The target was an N-acetyltransferase domain-containing protein from Bacillota.

Target sequence: MITLHAIDKDNWEDCIRLKPTPEQEKWIAPNLYSIAEAQFMEGFETRAIYHDEEMIGFVMYGLHPHDDNYWIYRFMIDGKFQGLHYAKPAIRLVLEEIRSSPDTTDDVMLCYKPENERAERLYSQIGFKEAGIAPWGDVMAKYSFIE

Starting nanobody, numbered sequentially along the chain: EVQLVESGGGLVQPGGSLRLSCAASGRTFNIGVMAWYRQAPGKGRELVAGITRDGDTYYADSVKGRFTISRDNAKNTLYLQMNSLRPEDTAVYYCVAVERLGGGKYSPPPLYTWYWGQGTLVTVSS

In silico complex, binder last:
């Protein structure tokens, strides 16, 4: 069973030891970086991702002031747990937390490098649709709660 | 605070050229990404082109091969060279600067403050 847990004093050291694949390290921020970054991003939440009792990944999401949309800003599954069908249910849990928030938005945004075919397939299968190119070159994608 | 002032818009015939400029002033040290957006009548704003501090460039498919973005970091000036202009390029063109404080290789990079200019009108008509 996939669950989300707040980052806290009991789990943060385990979280920063999680690593994506070596190829993914080129564009996925390390969890230590993301947890530190979150201190400066008001309204953003950090979560450890568990399968049963085992920590498998990390997500950071929140309402971004630049476009007033929720963003799934950082997301990773440790390389040991990829290909096991955990990423999709994890993202769906994040979408449910956003939808349930009093400040929810019609759309949820994310971005990924154009060469990241795995991310493209994952988010497309969940229901994210391409929404243009960011000025820093990433593919932008959005999930709409309302169509 | 960052201020952006666009110039170079105007009326041009189809197939013509224009060069837009954007002067950035104020606290420009932290600007990591600059871009041109445009808004046609009755439509939303759309990315035209973006450029990073390191000179990497990105273009909307509709302008690729016709438009060239560049920046002069010493002068804090952004440019857009617009060639082979078409009536559908008619829009208000906005200069955009995005503040970045580090971590520029990650997806997304750290993105804090976005600054927008007032816009310059480009009309392509015979």
């Amino acid at each position: 069973m996939i669950t989300l847990h707040a980052i806290d004093k009991d789990n943060w050291e385990d979280c920063i030891r999680l690593k994506p694949t070596p190829e993914q390290e080129k564009w996925i921020a390390p969890n230590l970086y993301s947890i530190a970054e979150a201190q400066f991003m008001e309204g953003f939440e950090t979560r450890a991702i568990y399968h049963d009792e085992e920590m498998i990944g990390f997500v950071m999401y929140g309402l971004h002031p630049h476009d007033d949309n929720y963003w799934i800003y950082r997301f990773m599954i440790d390389g040991k747990f990829q290909g096991l069908h955990y990423a999709k249910p994890a993202i769906r849990l994040v979408l449910e937390e956003i939808r349930s928030s009093p400040d929810t938005t019609d759309d949820v945004m994310l971005c990924y490098k154009p060469e990241n075919e795995r991310a493209e397939r994952l988010y497309s299968q969940i229901g994210f649709k391409e929404a243009g190119i960011a000025p820093w070159g990433d593919v932008m994608a959005k999930y709409s709660f309302i169509e | 605070e960052v201020q952006l002032v666009e110039s170079g818009g105007g009326l041009v015939q189809p197939g013509g050229s224009l060069r837009l400029s954007c002067a950035a002033s104020g606290r420009t040290f932290n600007i990591g990404v600059m871009a041109w957006y445009r808004q046609a009548p009755g439509k939303g704003r759309e990315l035209v082109a973006g450029i990073t501090r390191d000179g990497d460039t990105y273009y909307a498919d509709s302008v690729k091969g016709r438009f060239t973005i560049s920046r002069d970091n010493a002068k804090n000036t952004l440019y857009l060279q617009m060639n082979s202009l078409r009536p559908e390029d008619t829009a208000v063109y906005y200069c955009v600067a995005v503040e970045r404080l580090g971590g520029g290789k990650y997806s997304p990079p750290p993105l804090y403050t976005w600054y927008w200019g007032q816009g310059t009108l480009v009309t392509v008509s015979s």

Every structure and effect described here came from a computational prediction, and none was measured.

## Round 1: G50P and P109E

The binder substitutions G50P in CDR2 and P109E in CDR3 were predicted to weaken binding greatly. G50 had only grazed target P135, while P109 had rested on target W136 and hydrogen bonded through its backbone to target Y73. The variant could not be placed reliably on the target, so its contacts were unknown. Proline may have distorted the backbone at 50, or a charged glutamate may have suited the aromatic surroundings of 109 poorly. The starting design remained the baseline.

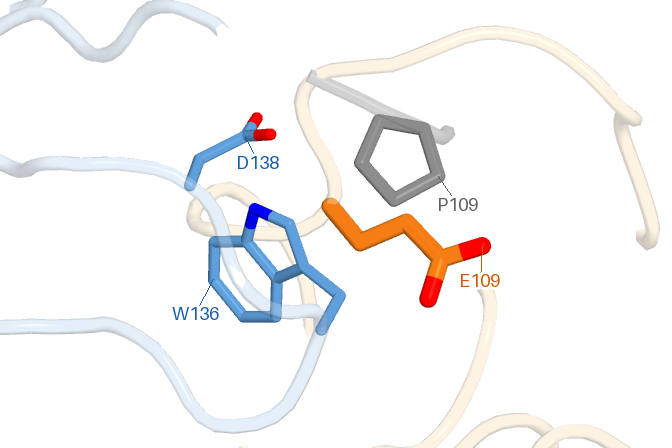
Binder P109E beside target W136 and D138, with the old side chain gray, the new one orange and the target residues blue. Here and below, any dashes link polar atoms that lie close in one sampled model; the text follows the consensus of the predictions, so the two can differ.

## Round 2: Y58H, P108N and W114M

With Y58H, P108N and W114M, the binder was predicted to bind more strongly than the baseline. In CDR2, Y58 had hydrogen bonded to the backbone of target W136. H58, whose ring has two nitrogens, instead bonded to the backbones of target P135 and G137. In CDR3, N108 exchanged proline's largely nonpolar contacts for hydrogen bonds to target W136 and D138, while M114 kept target P135 but lost H66 and W136.

The whole pose shifted too: binder Y106 and S107 left target W27, and framework Y37 gained a hydrogen bond to the backbone of target I133. No single substitution could be credited, and all three entered the baseline.

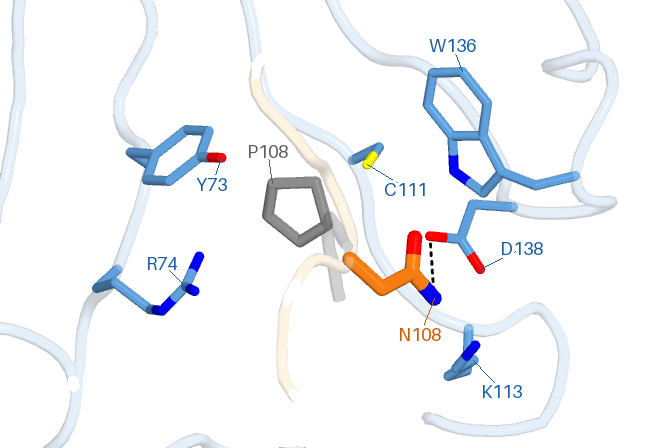
Binder P108N among target Y73, R74, C111, K113, W136 and D138.

## Round 3: Y112S and T113I

For Y112S and T113I in CDR3, the predicted verdict was better binding. Y112 had lain against target H64, W71 and W136, whereas the small serine only brushed H64. Next door, isoleucine turned threonine's marginal contact with target H66 into real packing. Binder M114 also reached target W136, although N108 lost both its hydrogen bonds. More nonpolar surface at 113, less bulk at 112, or both may have helped the loop settle. Both substitutions were carried forward.

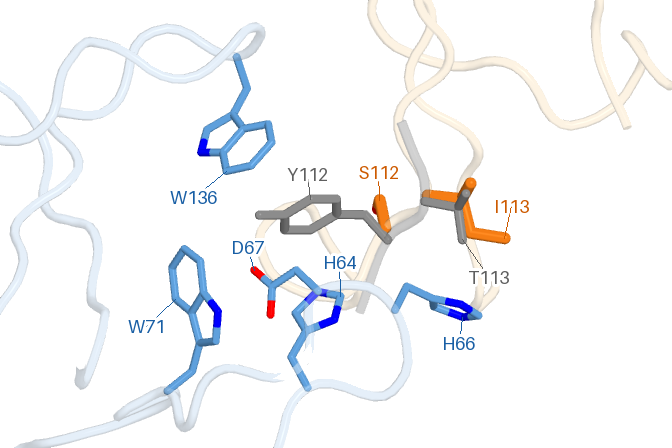
Binder Y112S and T113I near target H64, H66, W71 and W136.

## Round 4: P110Y

Relative to the baseline, P110Y in CDR3 left the modelled association about the same. Tyrosine preserved proline's backbone hydrogen bond to target H64 and its contacts with target W71 and W136. It added packing against target Y73 and C111, plus a hydrogen bond to that cysteine's backbone. These extra contacts brought no evident benefit, perhaps because losing proline's rigidity offset them. The baseline kept P110.

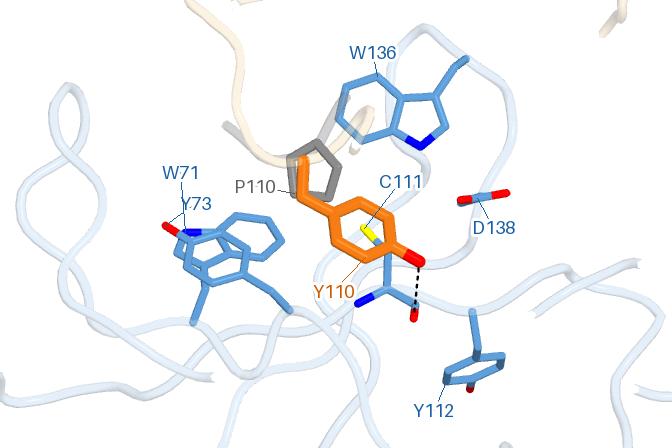
Binder P110Y with target W71, Y73, C111 and W136.

## Round 5: T52S and R100P

Against the baseline, the variant with T52S and R100P was predicted to be much the stronger binder. Neither position 52 in CDR2 nor position 100 in CDR3 touched the target consistently, before or after. The one new contact, between binder N108 and target R74, hardly explained so large a gain. Proline restricts the backbone and might have held CDR3 in a useful shape, but its effect was not separated from that of the serine. Both joined the baseline.

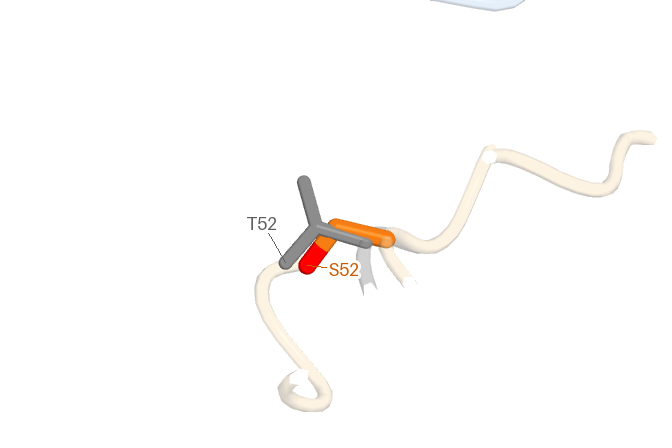
Binder T52S, with no target residue near enough to be drawn.

## Round 6: H58N

The CDR2 substitution H58N was predicted to leave binding essentially as it was. Asparagine retained the hydrogen bond to the backbone of target P135, but gave up the bond to target G137 and histidine's packing against W136 and G137. A smaller polar side chain therefore seemed sufficient here when nothing else changed. H58 stayed in the baseline.

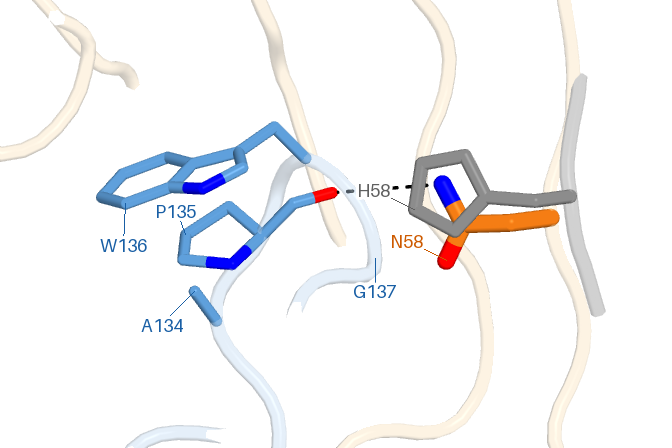
Binder H58N alongside target A134, P135, W136 and G137.

## Round 7: V96Y, K105W and P110N

Carrying V96Y, K105W and P110N in CDR3, the binder was expected to bind far more weakly than the baseline. V96 had sat against target P135, K105 had skimmed target Y33, and P110 had nestled among target W71, Y73, C111 and W136. No dependable pose emerged for the variant. The larger aromatics may have caused crowding, or asparagine may have been too polar for the pocket that had accepted proline and tyrosine. None was kept.

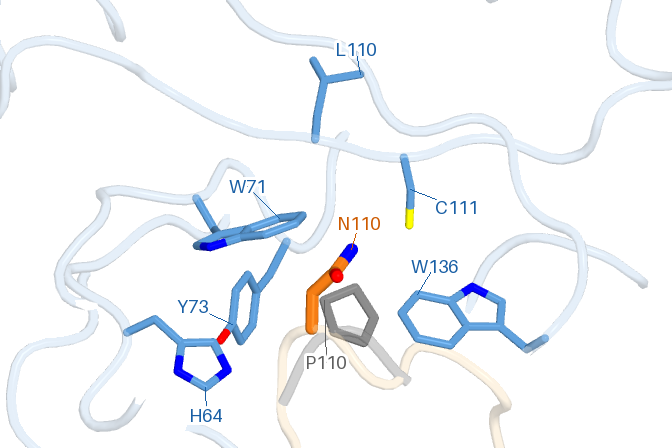
Binder P110N amid target H64, W71, Y73, C111 and W136.

## Round 8: V33A

For V33A in the binder's CDR1, the prediction was no real difference. Alanine touched target P135 and W136 just as valine had, suggesting that valine's two extra methyl groups added little at this nonpolar patch. The baseline retained V33.

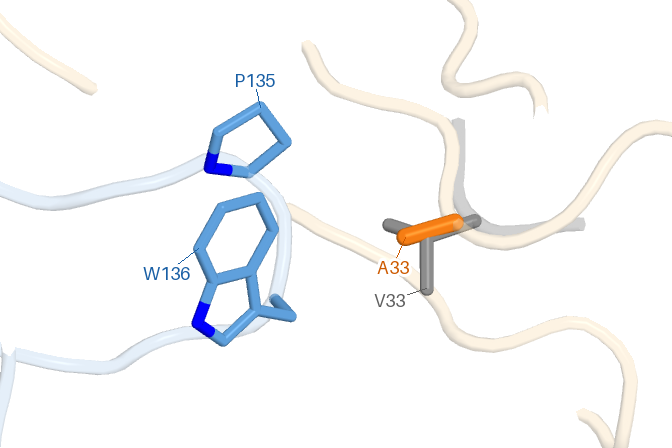
Binder V33A next to target P135 and W136.

## Round 9: H58N and S112T

Compared with the baseline, H58N with S112T weakened the computed association. N58 again held only its hydrogen bond to target P135, and T112 in CDR3 kept serine's backbone bond to target H64. Nearby, binder P109 replaced P110 against target C111, and target R74 lost its contact with binder N108 while gaining a bond to the backbone of binder Y106. Since H58N alone had been neutral, the branched threonine, or its pairing with N58, probably disturbed the loop. The baseline was unchanged.

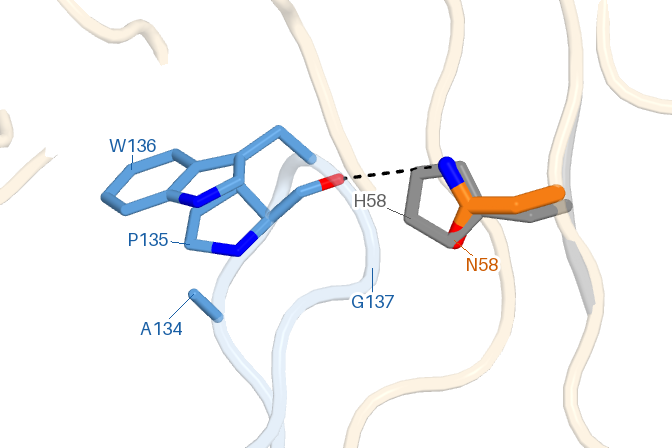
Binder H58N facing the target segment from A134 to G137.

## Round 10: V98M, P109Y and L111H

Versus the baseline, the CDR3 variant with V98M, P109Y and L111H was modelled as a far weaker binder. M98 added target W136 to valine's contact with P135, and Y109 reached beyond target W136 to H64, D67 and W71. However, L111 had packed against target M41, F44, P65 and Y73, and the more polar histidine lost F44 and P65 while hydrogen bonding to Y73. Binder P110 also came away from target C111 and W136. The new contacts may have displaced more valuable nonpolar packing, and all three substitutions were dropped.

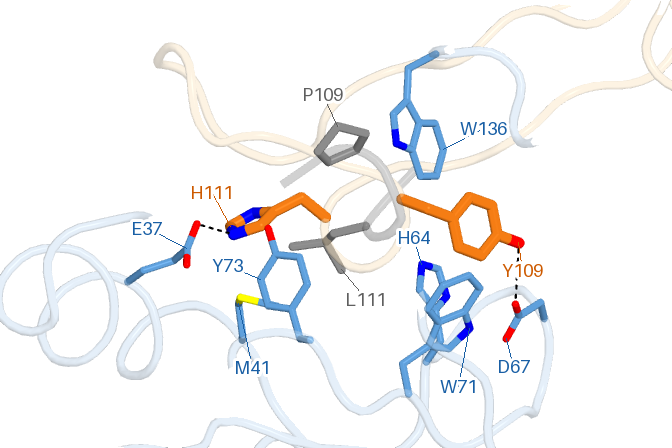
Binder L111H and P109Y with target M41, H64, D67, W71, Y73 and W136.

## Round 11: H58N and N108P

In the binder, H58N in CDR2 and N108P in CDR3 were predicted to weaken binding sharply. This time N58 made only glancing contact with target P135, W136 and G137, with neither of histidine's hydrogen bonds. P108 kept asparagine's contact with target Y73 but lost R74, and binder P110 lost target C111 and W136. Given that H58N alone had been tolerated, restoring proline at 108 may have reshaped CDR3 in a way that the smaller N58 could not accommodate. Neither was adopted.

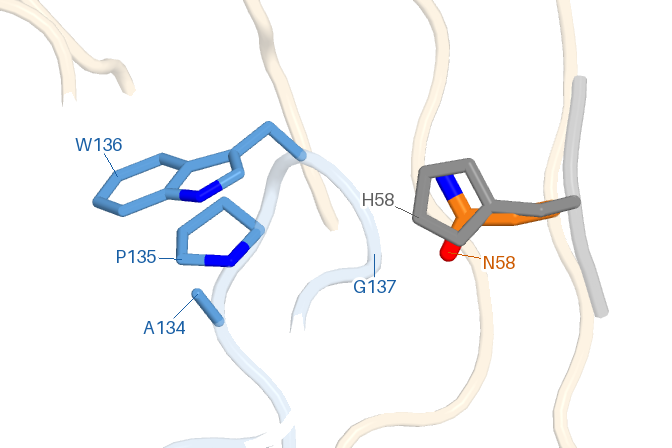
Binder H58N shown with target A134, P135, W136 and G137.

## Round 12: N108P, I113E and M114W

With N108P, I113E and M114W in CDR3, the binder was predicted to bind more weakly than the baseline. P108 touched target Y73 and W136 rather than Y73 and R74, and W114 added target M140 to methionine's contacts. The charged E113, however, lost isoleucine's packing against target H66. Binder P110 again left target C111 and W136, and also lost its backbone bond to target H64. That recurrence suggested that proline at 108 unseated P110, although N108P was never tested alone. The baseline stood.

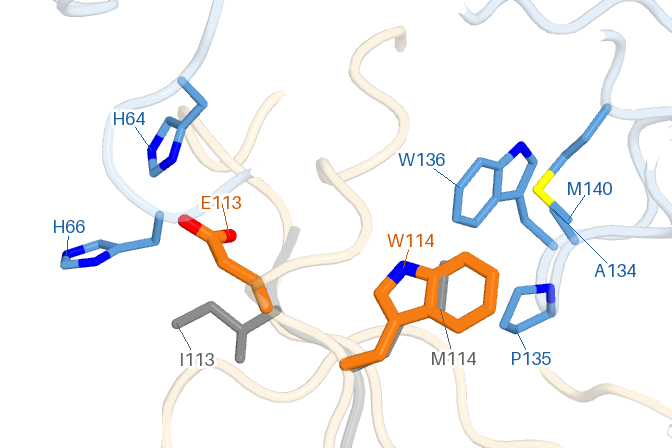
Binder M114W and I113E near target H64, H66, P135, W136 and M140.

## Round 13: L111Y

For L111Y in CDR3, the computed verdict was better binding. Tyrosine preserved leucine's packing against target M41, F44, P65 and Y73 and added a hydrogen bond to the backbone of target E42. Elsewhere, target R74 traded contact with binder N108 for a bond to the backbone of binder Y106. Tyrosine probably suited this site because its ring covered the nonpolar surface while its hydroxyl reached a polar edge. Y111 entered the baseline.

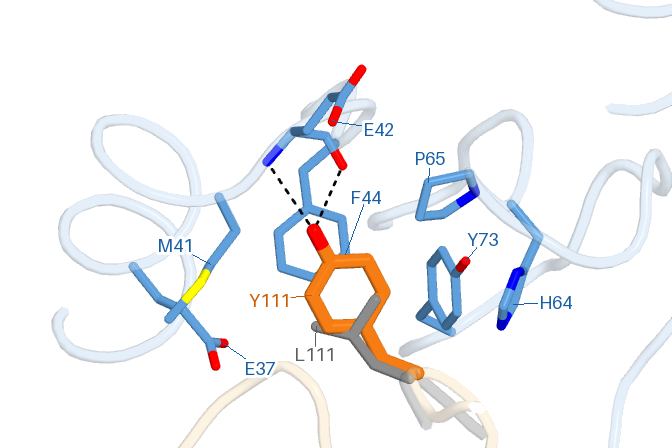
Binder L111Y among target M41, E42, F44, P65 and Y73.

## Round 14: V33W and Y111R

Relative to the baseline, V33W in CDR1 and Y111R in CDR3 greatly weakened the predicted association. R111 formed a salt bridge with target E37 but surrendered tyrosine's contacts with target E42, F44 and P65. W33 touched target P135 and W136 as valine had, yet binder H58 lost both hydrogen bonds to that segment. Tryptophan may have crowded H58, and the salt bridge may have been a poor exchange for aromatic packing. Both substitutions were discarded.

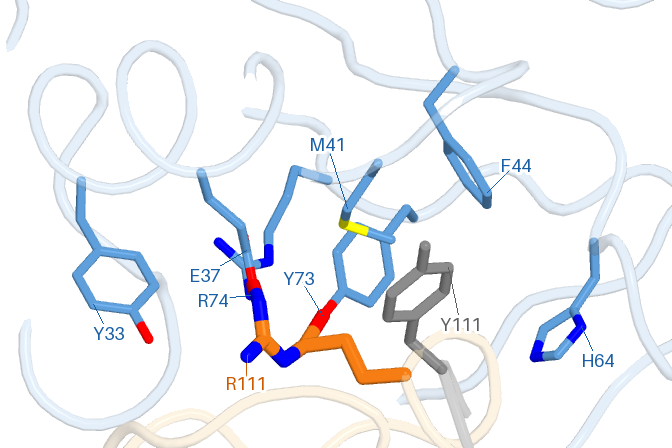
Binder Y111R with target E37, M41, F44 and Y73.

## Round 15: G104W, P109L and I113Q

Set against the baseline, the CDR3 variant with G104W, P109L and I113Q was expected to be the weaker binder. W104, like glycine, scarcely reached target Y33, while L109 extended proline's contact with target W136 to W71, C111 and M140. Q113 had no stable contact, and target H66 lost its packing with both this position and binder L101. Binder V96 also left target P135. These losses may have outweighed leucine's added contacts, and the baseline was retained.

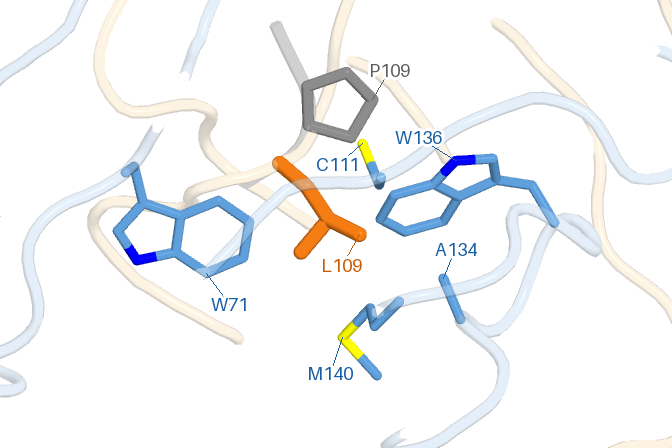
Binder P109L beside target W71, C111, A134, W136 and M140.

## The resulting design

The best design was the baseline from round 13, carrying T52S, Y58H, R100P, P108N, L111Y, Y112S, T113I and W114M. It was predicted to bind far better than the starting nanobody, with a confidently modelled interface.

Final sequence: EVQLVESGGGLVQPGGSLRLSCAASGRTFNIGVMAWYRQAPGKGRELVAGISRDGDTHYADSVKGRFTISRDNAKNTLYLQMNSLRPEDTAVYYCVAVEPLGGGKYSNPPYSIMYWGQGTLVTVSS

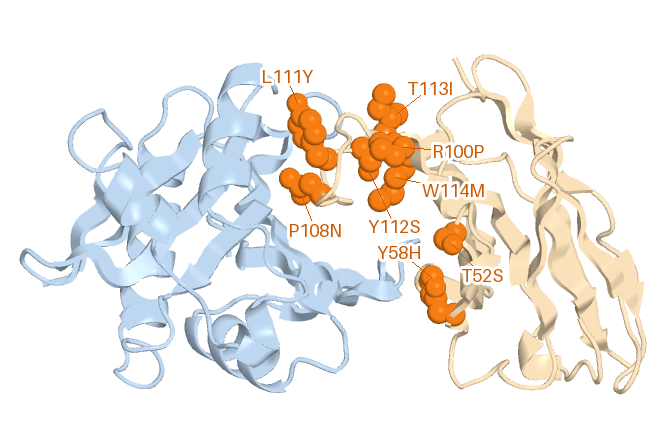
The whole final complex, with the target pale blue, the binder pale orange and side chains that differ from the start as orange spheres.

## What the predictions favored

The predictions favored a binder that surrounded target P135 and W136 with modest nonpolar side chains, supplied by V33, A35, V96, V98, P109 and M114. Binder Y37 and H58 added hydrogen bonds to the target backbone there. Alanine at binder position 33 and asparagine at 58 were each tolerated alone.

CDR3 carried the rest of the interface, with Y106 lying on target A29, P30 and Y33. At binder position 110, either proline or tyrosine fitted among target W71, Y73, C111 and W136. The clearest single preference was tyrosine at binder position 111, combining nonpolar packing with a hydrogen bond to target E42. The favored binder also had asparagine at 108, a small serine at 112, isoleucine at 113 against target H66, and S52 and P100 away from direct contact, although each arrived with other substitutions.

The changes to avoid were inferred only from combinations: bulky aromatics at binder positions 33 or 96, proline at 50 or 108, replacement of P109, asparagine at 110, histidine or arginine at 111, threonine at 112, and polar or charged residues at 113. Extra contacts did not improve predicted binding in the variants that also unseated binder P110 or gave up packing against target F44, P65 or H66.